Client: A methionine sits on one of the target's helices, close to a pair of lysines. The protein is a bacterial GIY-YIG domain-containing protein: MNDKGYFVYILLCADGTFYTGTSNDVDKRVKTHNSGKGAKYTKTRRPVKLLYTEKLTDKSAALKREIEIKKLSRMKKEKLLDMNGINWR

My starting antibody Fv is: VH: QVQLQESGPGLVKPSETLSLTCTVSGGLDSSLILLWTWIRQSPGKGLEWIGHITGQGRTAYNPSLKSRLTISIDTSKTQFSLKLSSVTAADTAIYYCVRLNYPSGVSIWGQGTMVTVSS VL: DIQMTQSPSSLSASVGDRVTITCQASQDIDRDLNWYQQKPGKAPKLLIYDASRLQTGVPSRFSGSGSGTDFTFTISSLQPEDIATYFCQHFDPSSNAFGGGTKVEIK

This is the structural model for those sequences.
């Protein structure tokens, strides 16, 4: 179980799409997604796999980062993951 | 407020190694969106990307310089550095350290340091 | 290898004139393009990022547009303090390329 904080994360969904969210405990949040109680988008795209986690200094910073990442095209999200050595394929 | 400052010798002899350090005031943020970057500018060639390093130590180098180039990062000292071996007069330039934010495109530049390669 | 072709290389205009500078990328770079102003002896100053977003503190007379391969930078009403060289830059994690620059002078 991760320490509490302010995190942005990216999931790989079963249909190959990405989902971006925020949480104070990403490991717990991933379990909630996989139980079907996380979000409407991920409920029908389970199982989900955690790809990317980023800790931010506060809730406002995490929400801003989430918005920034959500606006990225699929190609730019792939580049962000590749730049950090994260295997999404 | 983040500020970047280049430091190192302004004069380097041919065939020796150019070594520069960038000190990052306000802390070296290892956020996954940042690229800690070296760029140089010469009168004849304009602006040229040298390479970058992530907060986790992953590098990418300009292919034309790759064989002579090492970029490294020290988060405990809030610094990242450049070493370019076997320098020639063609390496004479103003060297900038730059923080690049990939998703947004935003950049923060140091003031630059002139490096002259001369015997 | 992405190359940026910037034009013109220099221009002269009067105070109050509209100035337009272009950059063309050798392949589709989406909106990953910045514009910089550089004055003699100074580091480049970021004016526009993500093709069209104005950096904080930059006057609104500066603007950028375009996506894909063709990009335009505009100064809507040239001021004396805008004398400088302007550069475009493409940047992503695997690629970083600069245009050749445009020197802007006042007539």
């Amino acid at each position: 179980m991760n320490d509490k904080g302010y995190f942005v994360y990216i999931l790989l969904c079963a249909d190959g799409t990405f989902y971006t969210g925020t949480s104070n405990d990403v490991d717990k949040r991933v379990k909630t997604h996989n139980s079907g109680k996380g979000a409407k988008y991920t409920k029908t795209r389970r199982p989900v796999k955690l790809l990317y986690t980023e800790k931010l200094t506060d809730k406002s910073a995490a929400l801003k980062r989430e918005i920034e990442i959500k606006k990225l095209s699929r190609m730019k999200k792939e580049k962000l993951l590749d730049m950090n050595g994260i295997n999404w394929r | 407020q983040v500020q970047l400052q280049e430091s190192g010798p302004g004069l380097v002899k041919p065939s020796e190694t150019l070594s520069l350090t960038c000190t990052v005031s306000g802390g070296l943020d290892s956020s996954l969106i940042l690229l800690w970057t070296w760029i140089r500018q010469s009168p004849g060639k304009g602006l040229e990307w040298i390479g970058h390093i992530t907060g986790q130590g992953r590098t990418a180098y300009n292919p034309s310089l790759k064989s002579r180039l090492t970029i490294s990062i020290d988060t405990s000292k809030t610094q990242f550095s450049l070493k370019l071996s076997s320098v020639t007069a063609a390496d004479t330039a103003i060297y900038y350290c730059v923080r690049l934010n990939y998703p947004s495109g935003v950049s923060i530049w140091g003031q630059g340091t002139m490096v002259t390669v001369s015997s | 290898d992405i190359q940026m072709t910037q034009s013109p290389s220099s221009l002269s205009a009067s105070v109050g004139d509209r100035v337009t500078i272009t950059c063309q990328a050798s392949q589709d770079i989406d909106r990953d393009l910045n514009w910089y102003q550089q004055k003699p002896g100074k580091a480049p100053k970021l004016l526009i990022y993500d093709a069209s977003r104005l950096q904080t503190g930059v006057p609104s007379r500066f603007s950028g547009s375009g996506s894909g391969t063709d990009f335009t930078f505009t100064i809507s009403s040239l001021q004396p303090e805008d004398i400088a060289t302007y550069f475009c830059q493409h940047f992503d994690p695997s690629s970083n390329a600069f245009g050749g620059g445009t020197k802007v002078e006042i007539k």

How do they meet?

Consultant: All structures and binding effects here are computed, not measured. Numbering runs sequentially along each chain, and residues without a VH or VL label are the target's. That methionine, Met83, touches both antibody chains. VH CDR-H1 reaches Tyr52, Glu54 and Arg65, while VL aspartates pair with Lys76 and Lys79. We compare each mutant with the template, the best design so far.

Client: What about VH Ser31 to Asn, Leu32 to Asp and Tyr102 to Leu, with VL Pro93 to Gly?

Consultant: The serine hydrogen-bonds to Glu54 and Arg65, the leucine lies against Tyr52 and Asn84, and the tyrosine and proline touch Lys79 and Met83. Predicted binding is much weaker, with no reliable pose. Losing so much nonpolar surface may be responsible.

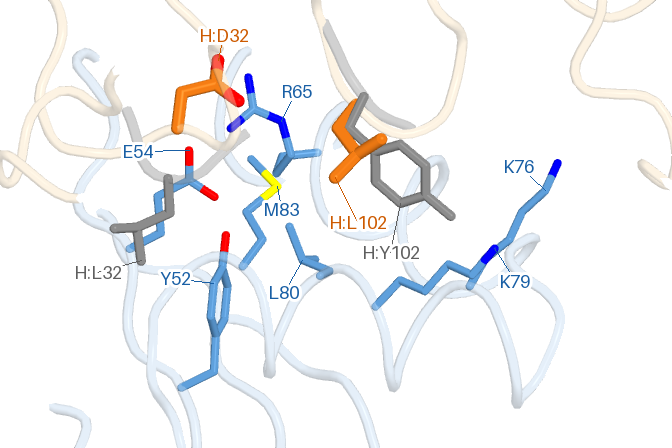
VH Leu32 to Asp and Tyr102 to Leu overlaid on the earlier pose near Tyr52 and Met83, with old side chains gray, new ones orange and target residues blue. Only one of the repeated predictions is pictured each time, with dashes for its possible hydrogen bonds; the text counts only contacts that most of the models share.

Client: And VH Leu32 to Ile with Gln56 to Asn?

Consultant: Besides its packing, the leucine bonds through its backbone to Asn84, which the glutamine only grazes. Binding is predicted to be stronger, so this becomes the template. The isoleucine adds Leu80 and a backbone bond to Tyr52, while the shorter asparagine hydrogen-bonds to Asn84's backbone. Either could account for the gain.

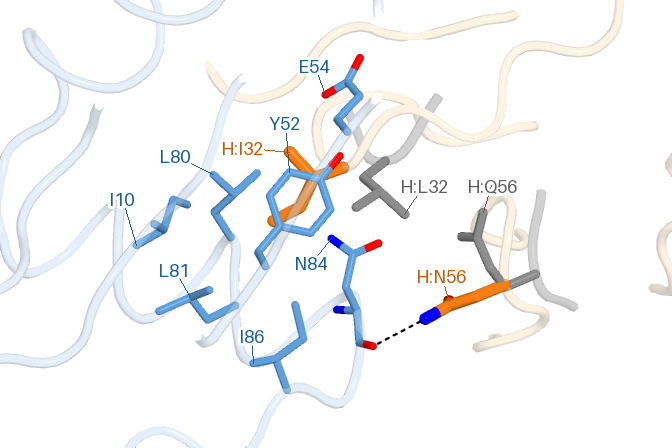
VH Leu32 to Ile and Gln56 to Asn, near Tyr52, Leu80 and Asn84.

Client: Suppose we try VH Ser31 to Asp, Ile32 to Leu and Leu35 to Val, plus VL Asp92 to Ser?

Consultant: VH Ser31 and Ile32 sit as described, VH Leu35 touches Met83, and VL Asp92 pairs with Lys79. This mutant has far weaker predicted binding. VH Asp31 gains a salt bridge to Arg65 but lies near the equally negative Glu54, and VL Ser92 leaves Lys79. Both may cost something, since the two hydrophobic replacements keep their contacts.

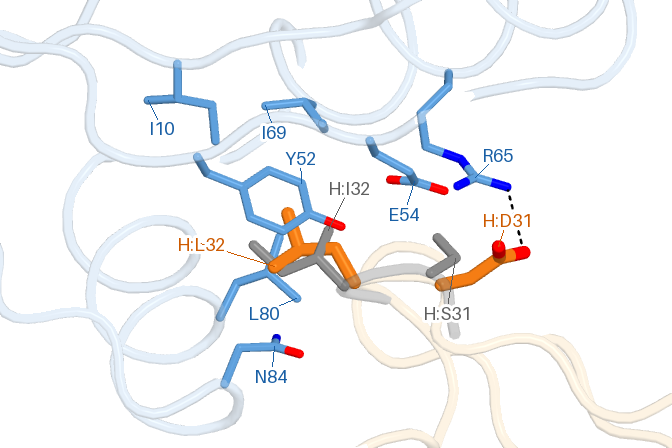
VH Ile32 to Leu and Ser31 to Asp, near Tyr52, Glu54 and Arg65.

Client: VL Pro93 to Val alone?

Consultant: The proline rests on Lys79 and Met83. Predicted binding is essentially unchanged, so the template stays. Valine touches the same pair, suggesting that either compact nonpolar side chain serves.

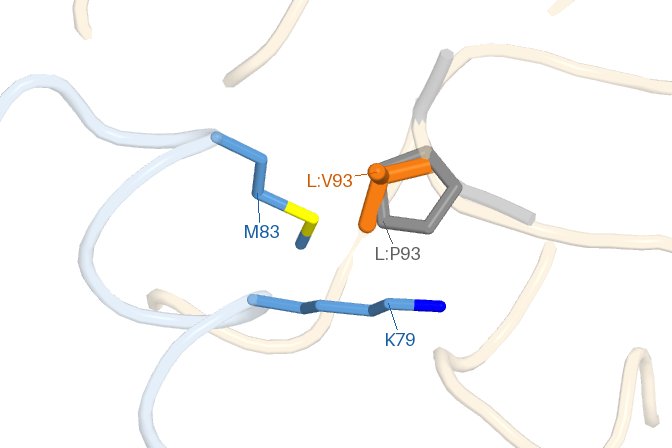
VL Pro93 to Val beside Lys79 and Met83.

Client: How about VH Tyr102 to Asp with VL Asp50 to Trp?

Consultant: In the template, the tyrosine spans Lys76, Lys79, Leu80 and Met83; the aspartate just brushes Lys76. The prediction is much weaker binding, and no dependable pose emerges. A small acid probably cannot replace a ring on that largely hydrocarbon surface, though the bulky tryptophan may also interfere.

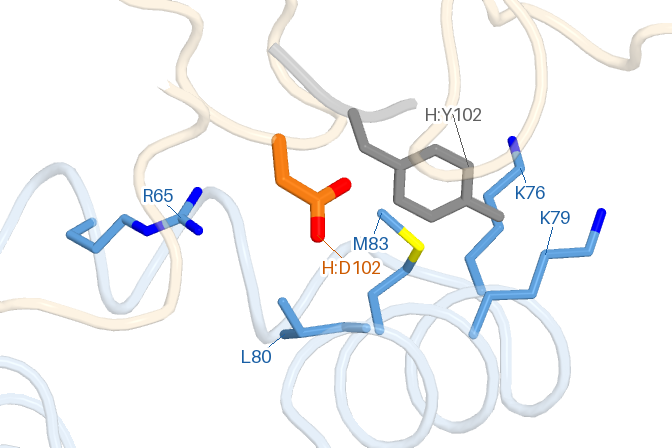
VH Tyr102 to Asp among Lys76, Lys79, Leu80 and Met83.

Client: Take VH Ile33 to Asp, Asn56 to Tyr and Tyr102 to Phe, with VL Pro93 to Tyr.

Consultant: The isoleucine packs against Arg65 and Leu80; the others hold Asn84's backbone and the patch around Met83. Predicted binding comes out far weaker. VH Asp33 pairs with Arg65 but loses Leu80, VH Tyr56 trades its hydrogen bond for packing on Tyr52, and VH Phe102 loses Lys76. VL Tyr93 adds Asp82. The gains apparently cannot offset the losses.

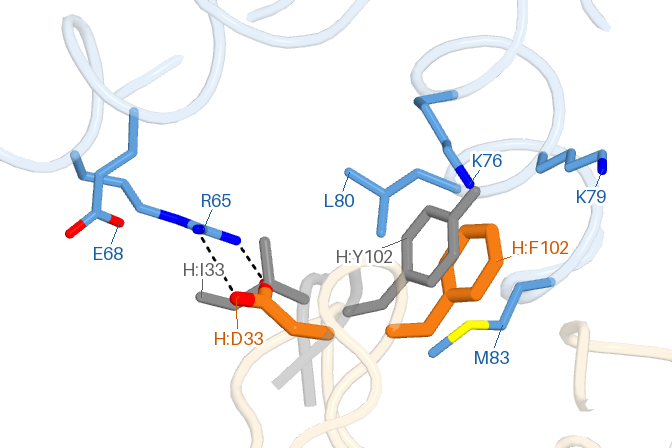
VH Tyr102 to Phe and Ile33 to Asp, near Arg65, Lys76 and Leu80.

Client: What of VH Asp29 to Asn, Ser31 to Thr, Leu35 to Phe and Tyr102 to His?

Consultant: The aspartate sits near Glu54's like charge, the serine bonds to Glu54 and Arg65, and the other two share Met83. Much weaker binding is predicted. Without a trustworthy pose, the contacts cannot say why.

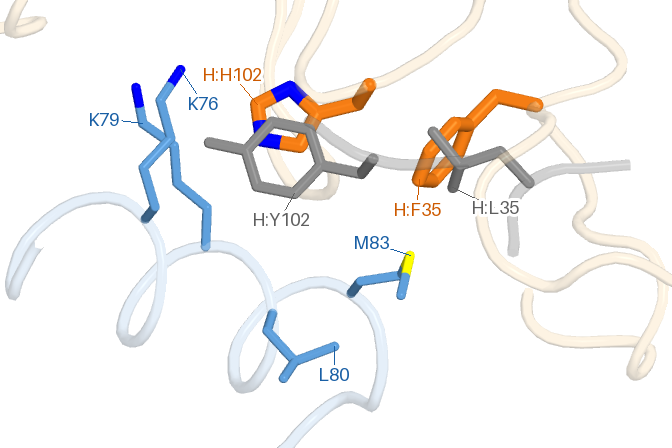
VH Tyr102 to His and Leu35 to Phe, near Leu80 and Met83.

Client: And VH Leu35 to Phe with Ser104 to Gly?

Consultant: The leucine touches Met83, and the serine has no lasting contact. Predicted binding holds about level, and we keep the template. The pose shifts, putting the phenylalanine on Leu80 while VH Thr54 and Arg58 pick up Met83. The ring seems to exchange one hydrophobic contact for another.

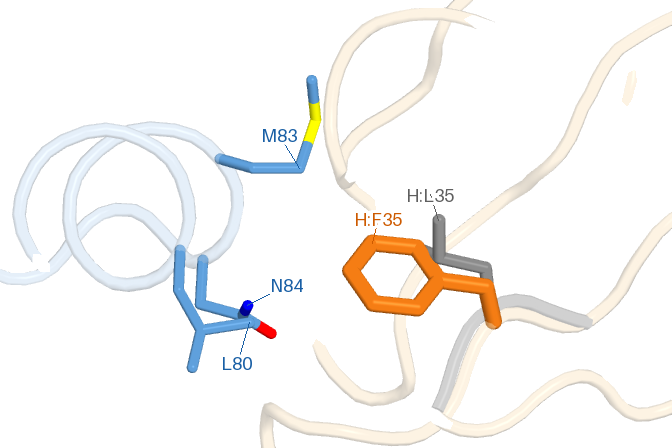
VH Leu35 to Phe beside Leu80, Met83 and Asn84.

Client: VH Ser31 to Asp with Asn56 to Ser?

Consultant: Both originals make hydrogen bonds, the serine to Glu54 and Arg65, the asparagine to Asn84. Predicted binding turns much weaker, and the pose is uncertain. An acid near Glu54 is again suspect, but VH Ser56 may also be too short for its partner.

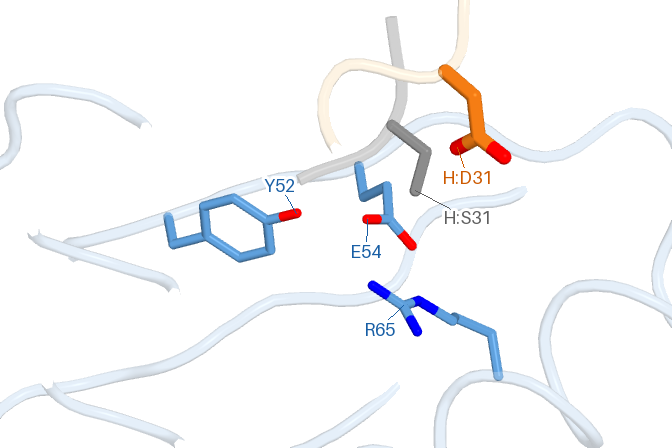
VH Ser31 to Asp near Tyr52, Glu54 and Arg65.

Client: What happens with VH Ser31 to Gln and Ile32 to Leu?

Consultant: The serine bridges Glu54 and Arg65, and the isoleucine covers Tyr52, Leu80 and Asn84. There is little difference in predicted binding, so the template stands. Glutamine keeps the Arg65 bond without adding charge, and leucine loses Leu80 but bonds to Glu54 through its backbone, perhaps compensating.

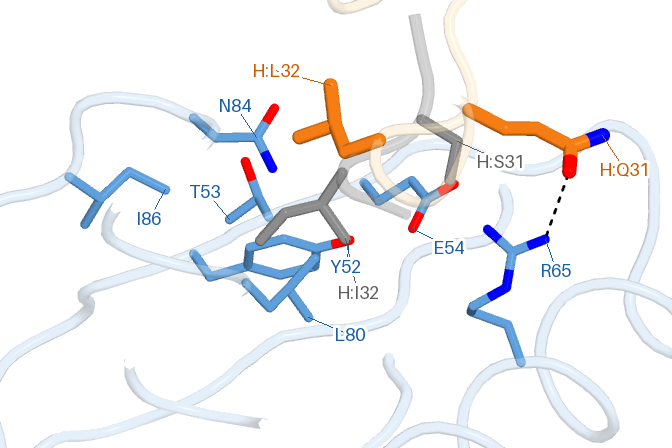
VH Ile32 to Leu and Ser31 to Gln, near Tyr52, Glu54 and Arg65.

Client: Consider VH Asp29 to Thr, Ser31 to Lys, Arg58 to Ser and Tyr102 to His.

Consultant: The first two face Glu54, the arginine lies on Asn84 and Gly85, and the tyrosine covers the Leu80 patch. Binding is expected to be far weaker, with no convincing pose. Lysine might suit Glu54 yet repel Arg65, though the cause cannot be isolated.

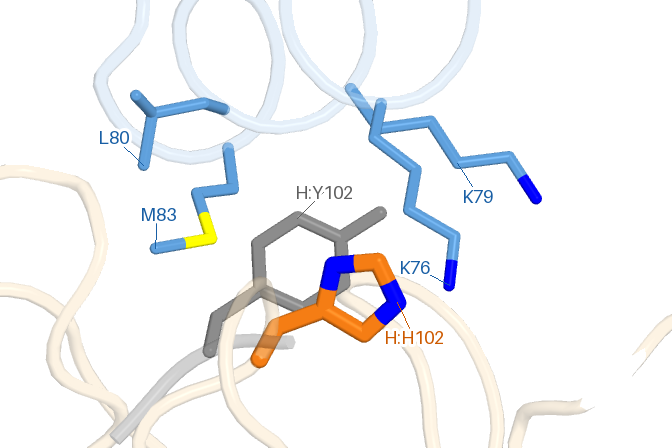
VH Tyr102 to His overlaid on the earlier pose near Lys76, Leu80 and Met83.

Client: VH Arg58 to Glu with Tyr102 to Gln?

Consultant: Between them, the originals cover Lys76, Lys79, Leu80 and Met83 through Gly85. The pair gives much weaker predicted binding and no settled pose. Either the charge reversal or the missing ring could explain it.

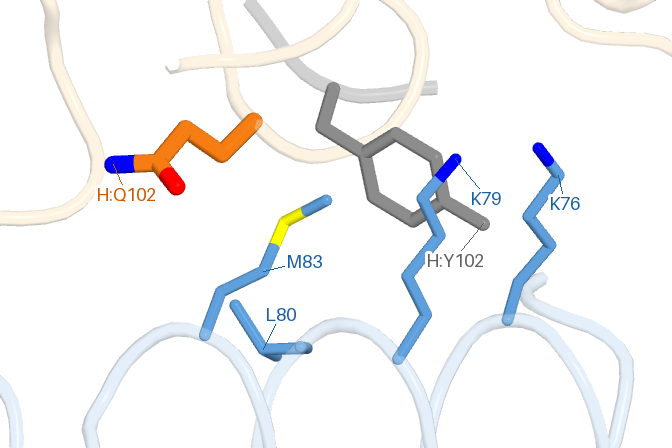
VH Tyr102 to Gln near Lys76, Lys79, Leu80 and Met83.

Client: Just VH Ile33 to Leu?

Consultant: The isoleucine leans on Arg65 and Leu80. Predicted binding is stronger, making this the template. Leucine keeps both and adds Glu68, while VH Tyr102 gains a hydrogen bond to Lys76's backbone. Branching farther from the backbone seems to fit better, despite lost packing on Lys79 and a lost bond to Glu54.

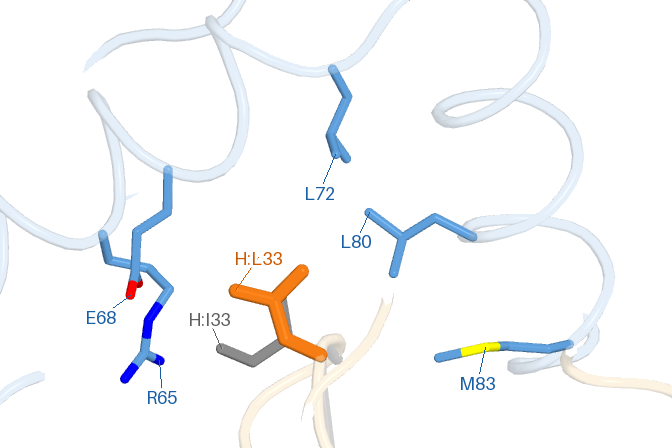
VH Ile33 to Leu beside Arg65, Glu68 and Leu80.

Client: Then VH Asn56 to Ser with Tyr102 to Gln?

Consultant: They bond to the backbones of Asn84 and Lys76 respectively, and the ring also touches Leu80 and Met83. Here predicted binding is far weaker. Serine scarcely reaches Asn84 and glutamine makes no stable contact, so two anchors appear to be lost together.

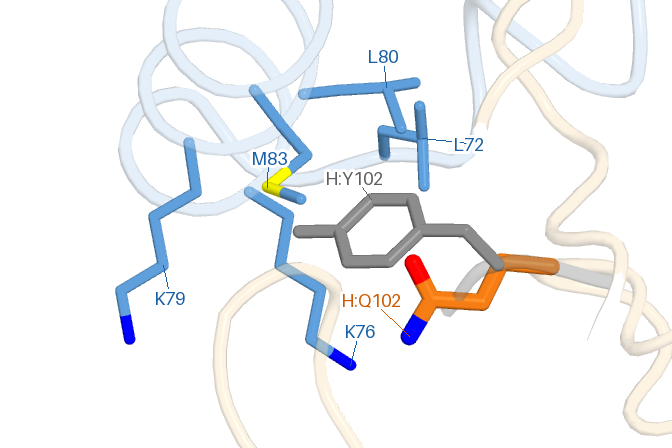
VH Tyr102 to Gln near Leu72, Lys76, Leu80 and Met83.

Client: And VH Leu34 to Tyr, Pro103 to Ala and Ser104 to Thr, with VL Pro93 to Val?

Consultant: The leucine and serine have no steady partner; VH Pro103 touches Leu72 and Lys76, and VL Pro93 touches Met83. Stronger binding is predicted, and all four changes enter the template. VH Tyr34 hydrogen-bonds to Arg65, VH Ala103 meets Glu68 and Leu72, VH Thr104 meets Glu68, and VL Val93 adds Lys79. Engaging idle positions plausibly helps, though no single change can take the credit.

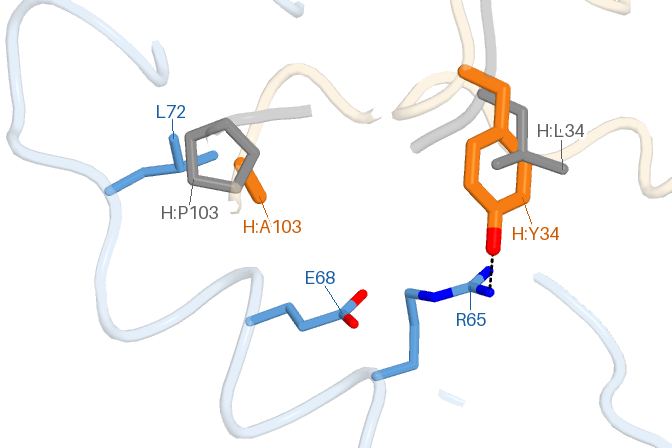
VH Pro103 to Ala and Leu34 to Tyr near Arg65, Glu68 and Leu72, with the old binder overlaid on the new pose.

Client: Which design is best overall?

Consultant: That last mutant, which retains VH Ile32, Leu33 and Asn56 and has far stronger predicted binding than the start: VH: QVQLQESGPGLVKPSETLSLTCTVSGGLDSSILYLWTWIRQSPGKGLEWIGHITGNGRTAYNPSLKSRLTISIDTSKTQFSLKLSSVTAADTAIYYCVRLNYATGVSIWGQGTMVTVSS VL: DIQMTQSPSSLSASVGDRVTITCQASQDIDRDLNWYQQKPGKAPKLLIYDASRLQTGVPSRFSGSGSGTDFTFTISSLQPEDIATYFCQHFDVSSNAFGGGTKVEIK

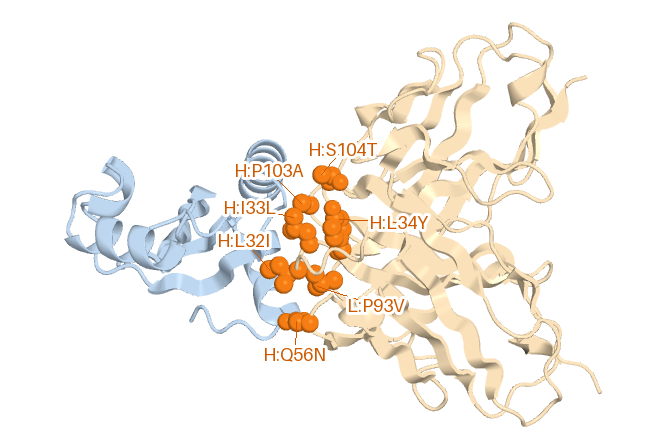
The final complex, target pale blue and binder pale orange, with side chains that differ from the start as orange spheres.

Client: So what does this target want?

Consultant: The predictions favor hydrophobic side chains at VH 32 and 33, covering Tyr52, Leu80 and Arg65, and tyrosine at VH 102 against Leu72, Lys76 and Leu80. They favor neutral hydrogen bonders: serine or glutamine at VH 31 and tyrosine at VH 34 for Arg65, and asparagine at VH 56 for Asn84. Small residues at VH 103 and 104 suit Glu68, proline or valine at VL 93 suits Met83, and VL Asp30, Asp32 and Asp92 match Lys76 and Lys79.

They argue against acids at VH 31 to 33 and against replacing VH Asn56, Arg58 or Tyr102. Every such mutant has much weaker predicted binding, although each also carries other changes.